Client: The target is Proteasome assembly chaperone 4 from Anoplura, possibly just one domain of it.

Target sequence: MDFNKEEIKINPSTIGVYTFTTNVAERQIKFEVLKFKDSIFVWIGEKHMRVFNDLSLSTLFPKTMEPIGTKIMGDQTNLTSSNIANKLSKKLSKPVYVSFNLVDDRLTVAVVNSKLAEEIKNNPQFF

Starting binder, a 63-residue minibinder: SSDLKEELEKVYAEIMEAWQSGDYENLDDLLQKYFKIAAEMMEKGMSPEERKAFREFLASAFS

Predicted starting complex, target first:
Amino acid sequence: MDFNKEEIKINPSTIGVYTFTTNVAERQIKFEVLKFKDSIFVWIGEKHMRVFNDLSLSTLFPKTMEPIGTKIMGDQTNLTSSNIANKLSKKLSKPVYVSFNLVDDRLTVAVVNSKLAEEIKNNPQFF
Amino acid sequence: SSDLKEELEKVYAEIMEAWQSGDYENLDDLLQKYFKIAAEMMEKGMSPEERKAFREFLASAFS
Repeated sequence: MDFNKEEIKINPSTIGVYTFTTNVAERQIKFEVLKFKDSIFVWIGEKHMRVFNDLSLSTLFPKTMEPIGTKIMGDQTNLTSSNIANKLSKKLSKPVYVSFNLVDDRLTVAVVNSKLAEEIKNNPQFF
Repeated sequence: SSDLKEELEKVYAEIMEAWQSGDYENLDDLLQKYFKIAAEMMEKGMSPEERKAFREFLASAFS
């Protein structure tokens, strides 16, 4: 009998996946971090709703090493994902996609930023 | 352009499928494709100087 050794592999060998959660009041917020070849993708949303309504990309501008973020999907007047992507791109020195799928009140955004900083500090190998 | 908009919507549907099913192997390529189409739409309103600067940004994002 060949017991299925592949069952222990929840992460395919080509894409690193790191998932964590936090809470804001009664809401469970899920983060999914995908480590691509040359970039990082961060999805942020409610744990039970896999929506994808927002996308920004940020990278460091080579001459200044300052992040430049551009929103390419979603409400162009909402800069939350671009701001998160800028912070992450500067911190990680690589291109960062951010998909932010939450109501973006000040408390939620503060908790999201704090949790990301904590996870990068404690588990940098996944970023 | 309506042609680019249609292509963008098609790629968006592919992104949604990949995201919903957890097909992360294709997601990187789809995100790059989506961004390049969106960038082309943005470039149509740019001057030659603006377009050059924007393309340097794109090269840094996808190099």

How does this design sit?

Consultant: Every structure and binding outcome here is computed rather than measured. The binder lays three helices against a site made mostly of strands. From helix 1, W19 nestles among the target's E32, F41, W43, R50 and F52, while Y12, I15 and M16 also meet target F52. From helix 2, Y24 lies against target V17 and L34, L31 against F36, F41 and Y97, and Y34 and F35 against I72. Helix 3 rests around target T59.

Client: In the first trial, will I to M at position 15 let the binder engage the target more strongly?

Consultant: No, far less strongly, by prediction. The binder's I15, in helix 1, sits against target F52, whereas methionine only grazes F52 and L55. A branched, fairly rigid side chain probably fills this spot better than a flexible one. The starting design remains the running best.

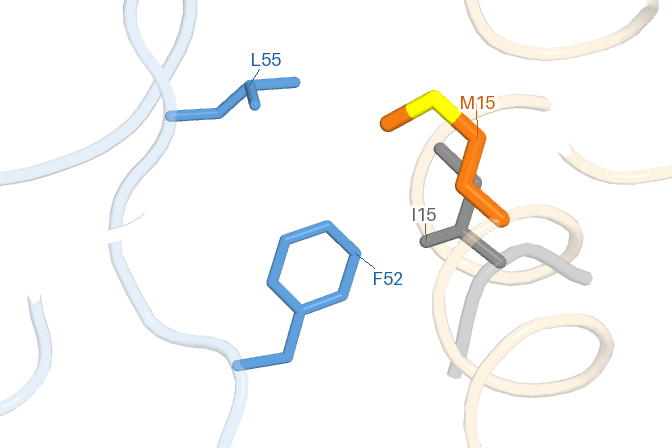
I to M at position 15 near target F52 and L55, with the old side chain gray, the new one orange and target residues blue. These views use one predicted model apiece and draw its polar contacts as dashes; the description keeps to bonds found in a majority of the models.

Client: Does L to D at position 31, with F to W at position 35, weaken binding?

Consultant: Yes, the predicted loss is large, and no reliable pose emerges. In helix 2, L31 normally meets target F36, F41 and Y97, and F35 meets target L57 and I72. Burying a carboxylate among aromatic rings is likely costly, but the bulkier tryptophan could also contribute.

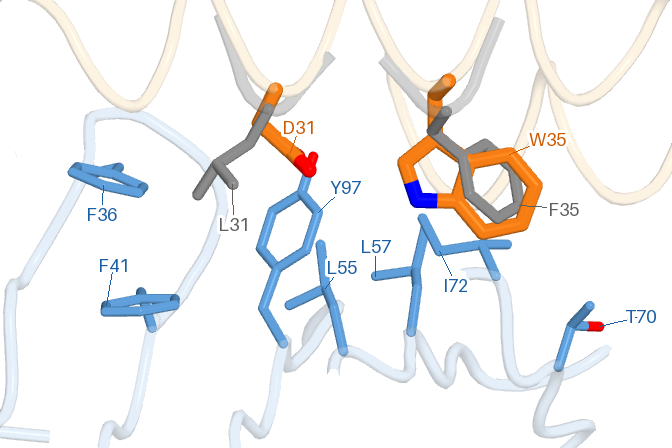
L to D at position 31 and F to W at position 35, laid onto the earlier pose near target F36, F41, L57, I72 and Y97.

Client: Take Y to K at position 34 with F to V at position 57. Does that variant retain, exceed or fall short of the binding of the running best?

Consultant: It is predicted to fall short. Lysine in helix 2 still reaches target I72 and M73, as tyrosine does. In helix 3, valine keeps target T59 but trades I68 for F61. Each replacement removes an aromatic ring, so thinner packing at either site could be responsible.

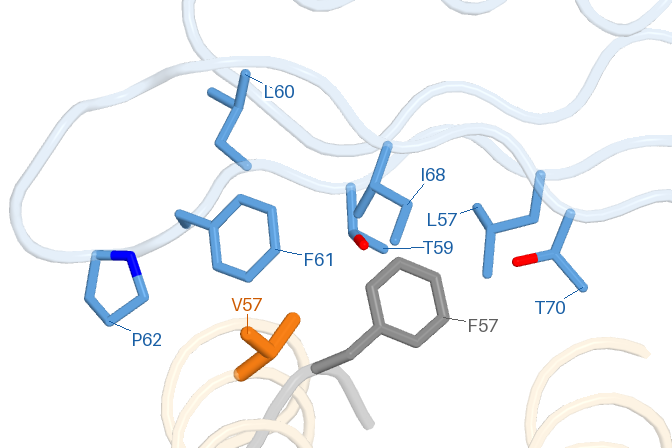
F to V at position 57, with target T59, F61 and I68.

Client: Say we engineer in Y to K at position 12 and W to F at position 19. Gain, loss or no real change?

Consultant: A predicted loss. Lysine stays against target M73 but lacks tyrosine's hydrogen bond to the F52 backbone. Phenylalanine keeps target E32, W43 and R50, yet no longer reaches F41 or F52. It also lacks the indole NH that can bond to R50's backbone. Either helix 1 replacement may be the cause.

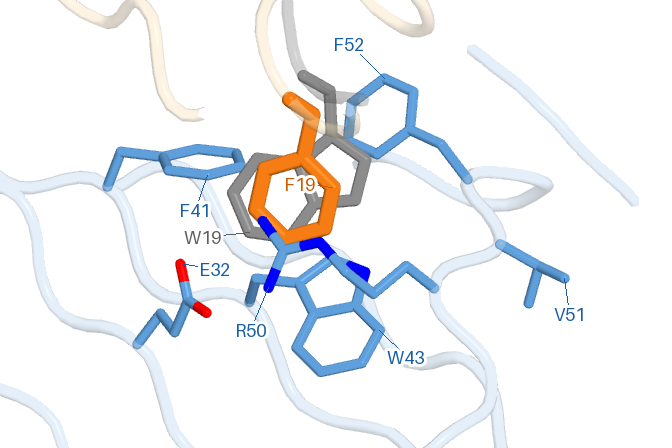
W to F at position 19, among target E32, F41, W43, R50 and F52.

Client: Will Y to K at position 24 make the binder engage more strongly?

Consultant: No, the prediction is much weaker binding, without a dependable pose. Y24, in helix 2, covers target V17 and L34 and hydrogen-bonds to E32 and R50. Lysine might pair with E32, but it presumably cannot stand in for a flat ring with a polar tip.

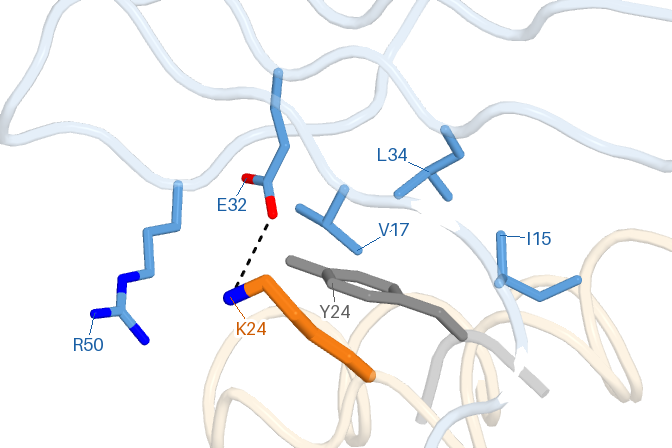
Y to K at position 24, near target V17, E32, L34 and R50.

Client: Does A to W at position 38 weaken binding?

Consultant: No, it is predicted to strengthen it. Alanine in helix 2 hardly reaches target I72, while tryptophan lies against both T70 and I72, apparently covering unused surface. Elsewhere, binder Y24 gains target I15 but loses its bond to R50, binder S60 gains a hydrogen bond to T59, and binder M42 leaves T70. This becomes the running best, and W38 carries forward.

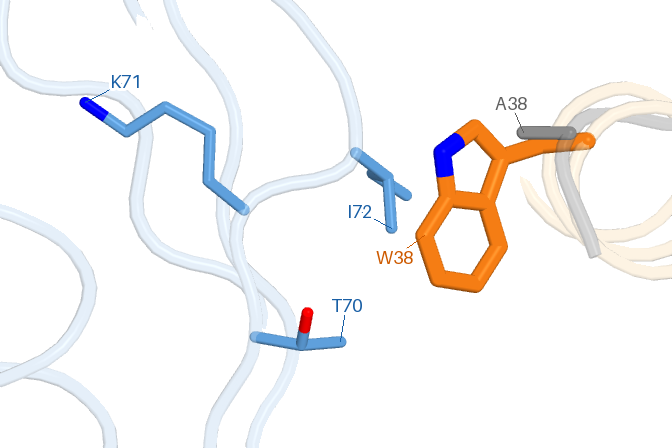
A to W at position 38, beside target T70, K71 and I72.

Client: With Q to L at position 20 and Y to E at position 24, is the running best's binding retained, exceeded or not reached?

Consultant: The variant falls far short in the prediction and has no trustworthy pose. Leucine cannot make Q20's side-chain hydrogen bond to the target's R50 backbone. Glutamate removes the ring covering target I15, V17 and L34 and would put negative charge near E32. The earlier lysine result makes position 24 a suspect, though these replacements are not separated.

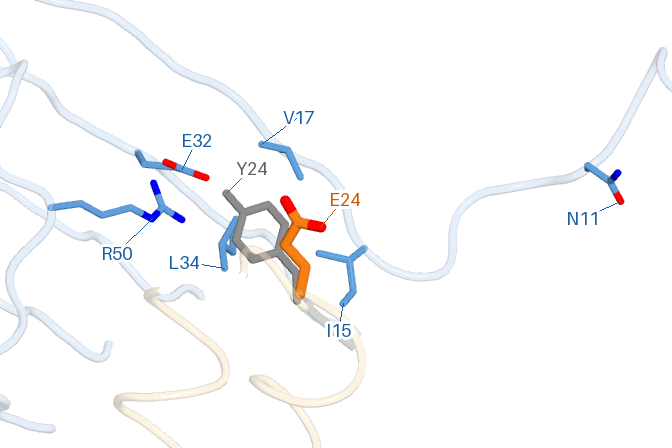
Y to E at position 24, near target I15, V17, E32, L34 and R50.

Client: Say we introduce Y at position 19 in place of W. Gain, loss or no real change?

Consultant: A large predicted loss, with the placement left uncertain. W19 spans target E32, F41, W43, R50 and F52 and hydrogen-bonds to R50's backbone. Tyrosine, like phenylalanine, has a smaller ring system and no indole NH, so this pocket seems to need more than aromatic character.

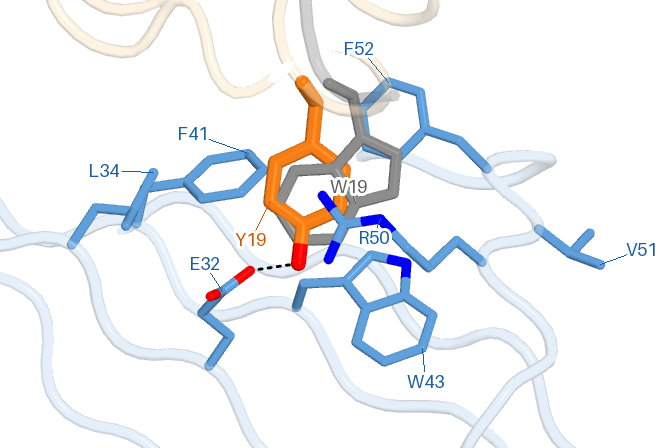
W to Y at position 19, among target E32, F41, W43, R50 and F52.

Client: Will Y to F at position 34 give stronger engagement?

Consultant: No, it is modelled as far weaker. In the running best, Y34 hydrogen-bonds to the backbone of target I72. Phenylalanine still meets I72 and M73 and adds L55, but cannot make that bond, and binder S60 loses its bond to T59. The hydroxyl may matter more in this pose than extra nonpolar contact.

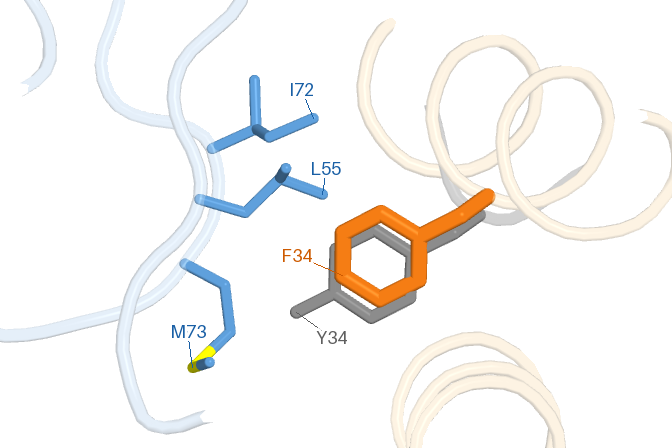
Y to F at position 34, with target L55, I72 and M73.

Client: Does L to M at position 31, together with S to R at position 60, weaken binding?

Consultant: Yes, greatly, according to the prediction. Methionine keeps leucine's contacts with target F36, F41 and Y97 and adds L55. In helix 3, arginine gives up serine's hydrogen bond to target T59 and its contact with F61, resting on P62 instead. The lost bond or a poorer methionine fit could explain it.

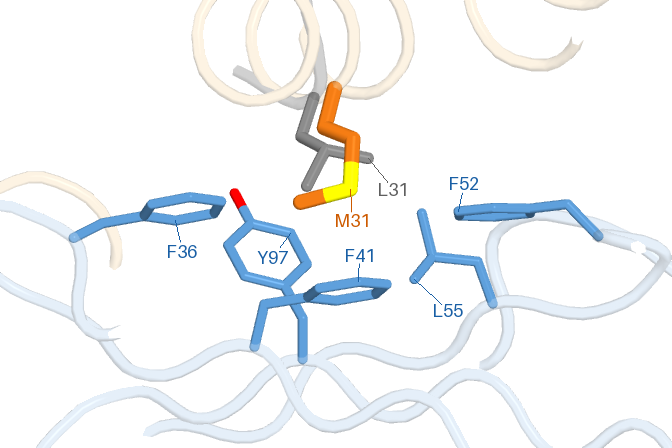
L to M at position 31, among target F36, F41, L55 and Y97.

Client: How does W to Y at position 19 with S to F at position 60 compare: retaining, exceeding or falling short of the running best?

Consultant: It falls far short in predicted binding and yields no credible pose. Tryptophan's fit around target R50 and F52 is removed, as is the serine hydroxyl that bonds to T59. Tyrosine at 19 already fares this poorly alone, so we learn only that phenylalanine at 60 does not rescue it.

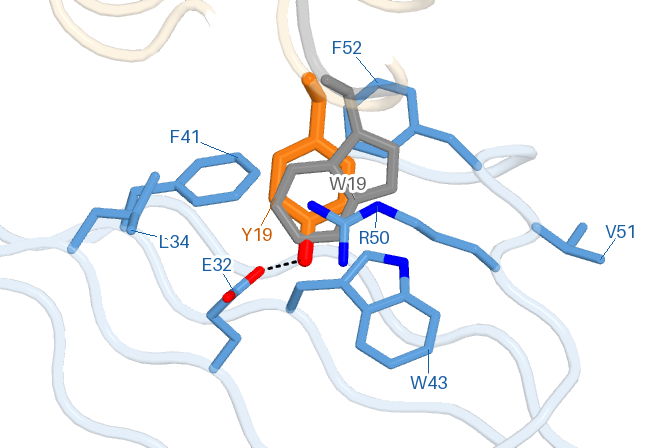
W to Y at position 19, near target F41, W43, R50 and F52.

Client: Say we make W to F at position 38. Gain, loss or no real change?

Consultant: A large loss is predicted. Phenylalanine touches the same target residues, T70 and I72. Binder S60 loses its bond to T59, while binder Y24 regains one to R50 and binder F62 meets L57. These contacts do not explain so large a drop, though tryptophan's broader face may count.

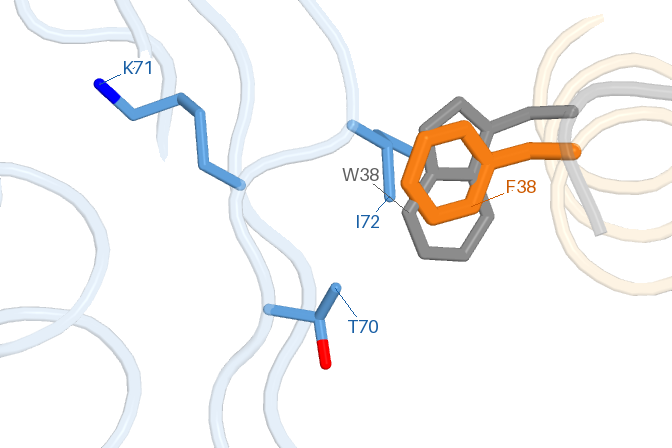
W to F at position 38, beside target T70, K71 and I72.

Client: Will Y to V at position 12, with D to H at position 28, let the binder engage more strongly?

Consultant: Yes, more strongly in the prediction, and the pose shifts. Valine keeps target M73 but drops the hydrogen bond to F52's backbone. Histidine in helix 2 keeps target F36 and adds a hydrogen bond to D38, an acid that aspartate would tend to repel.

Binder M16 gains target M73, binder L27 gains F41, and binder L31 forms a backbone hydrogen bond to Y97. Meanwhile, binder W19 leaves E32, and the W19 and Q20 side chains release R50's backbone. Neither replacement can be credited alone, and both carry forward in the new running best.

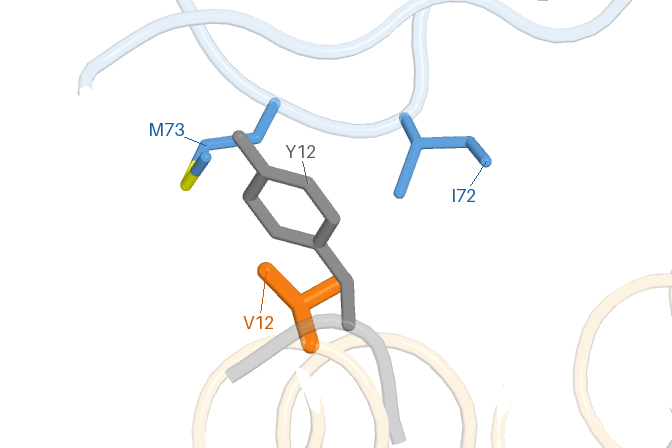
Y to V at position 12, with the old binder laid onto the new pose near target I72 and M73.

Client: Does S to R at position 60, by itself, weaken binding?

Consultant: No, predicted binding looks unaffected. In the shifted pose, neither serine nor arginine has a lasting target contact. That does not clear arginine in the earlier paired trial, where there is a bond to T59 to lose. The running best keeps serine.

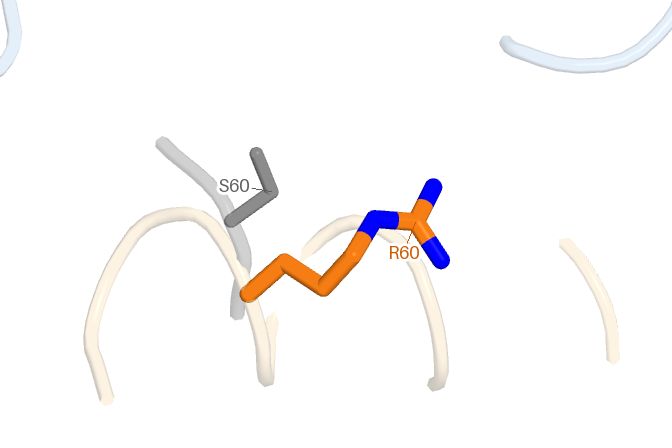
S to R at position 60, with no target residue close enough to be drawn.

Client: Does E to A at position 56 retain, exceed or fall short of the running best's binding?

Consultant: It is expected to retain it. This helix 3 position makes no consistent contact with either side chain, so its charge seems to matter little. Glutamate stays.

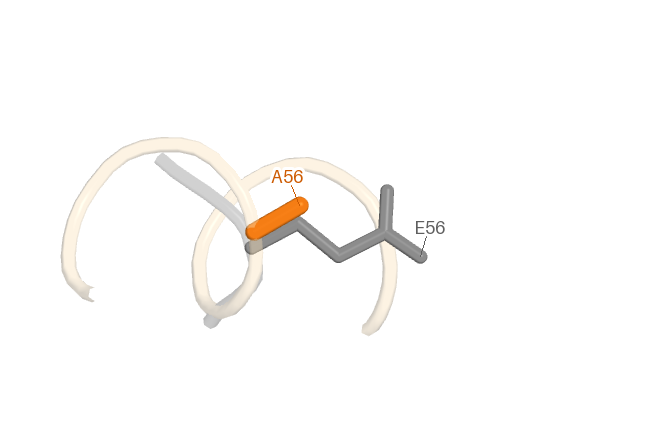
E to A at position 56, with no target residue near enough to show.

Client: Say we engineer in F to Y at position 62. Gain, loss or no real change?

Consultant: No real change is predicted. F62, in helix 3, leans on target D38, and tyrosine only brushes it. The added hydroxyl finds no evident partner, and phenylalanine is kept.

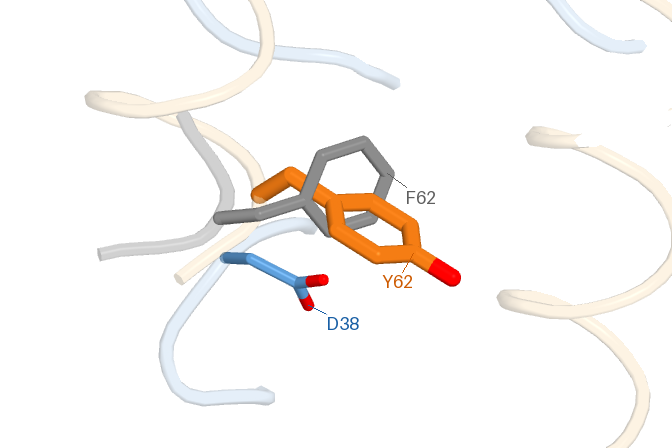
F to Y at position 62, next to target D38.

Client: Will L to Y at position 31, with A to V at position 53, strengthen engagement?

Consultant: No, predicted binding is far weaker, and no convincing pose is found. L31 fits among target F36, F41 and Y97, where tyrosine may be too bulky. A53, in helix 3, only skims target P62, which makes valine the less obvious cause, though it is not excluded.

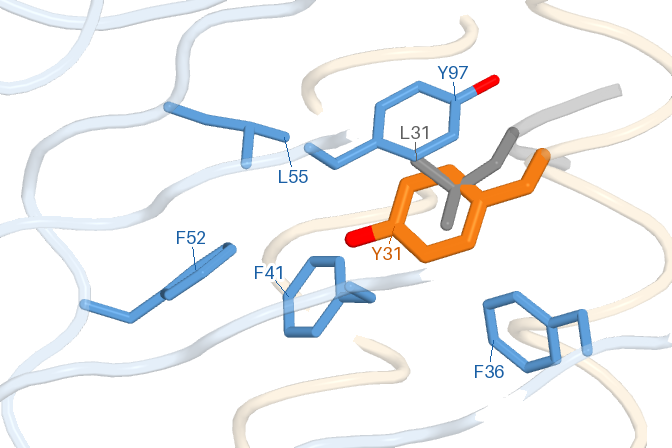
L to Y at position 31, laid onto the earlier pose among target F36, F41 and Y97.

Client: Does E to K at position 50 weaken binding?

Consultant: No, modelled binding is about the same. Both side chains rest on target F61 from helix 3, probably through their carbon stems, so reversing the charge matters little. The replacement is not carried forward.

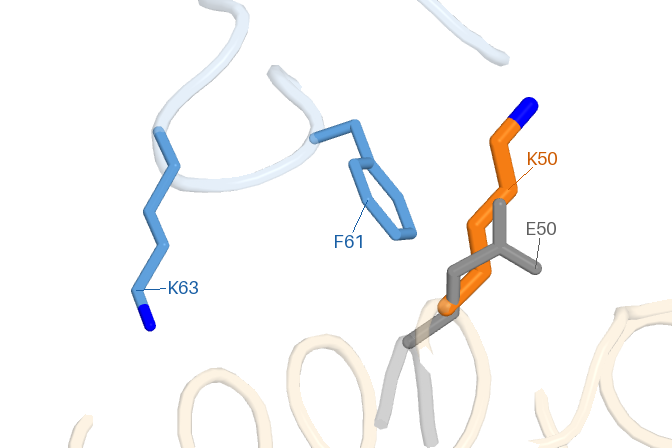
E to K at position 50, near target F61 and K63.

Client: Which design is best overall?

Consultant: The one combining A to W at position 38, Y to V at position 12 and D to H at position 28. It is predicted to bind far better than the start, with a confidently modelled interface.

Final sequence: SSDLKEELEKVVAEIMEAWQSGDYENLHDLLQKYFKIWAEMMEKGMSPEERKAFREFLASAFS

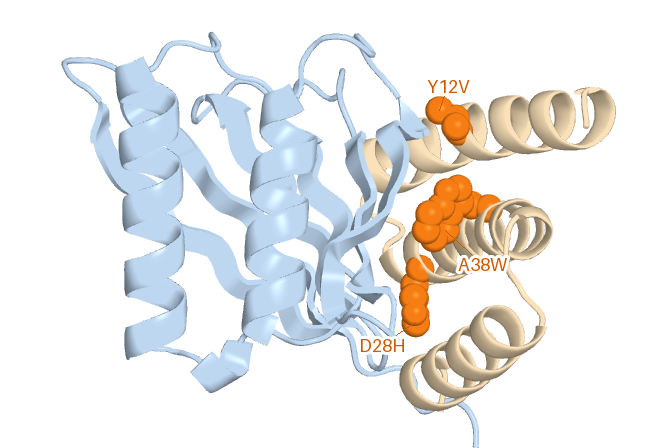
The whole final complex, with the target pale blue, the binder pale orange and side chains that differ from the start as orange spheres.

Client: What does this target want from a binder?

Consultant: The predictions favor tryptophan at binder position 19, against target F41, W43, R50 and F52, and again at 38, which in the final pose spans target L57, T59 and I68 through T70. They favor tyrosine at 24, with its ring on target I15, V17 and L34 and its hydroxyl toward E32. Isoleucine suits 15 and tyrosine suits 34, although the latter's bond to I72 is absent from the final pose. Leucine looks safest at 31, though every alternative comes paired with another replacement. Valine at 12 and histidine at 28 are favored together, with histidine bonding to target D38.

The predictions argue against smaller rings at 19 or 38, charge at 24, methionine at 15 and phenylalanine at 34, and probably against charge or extra bulk at 31. In the final pose, positions 50, 56, 60 and 62 tolerate the replacements tried, with no predicted gain.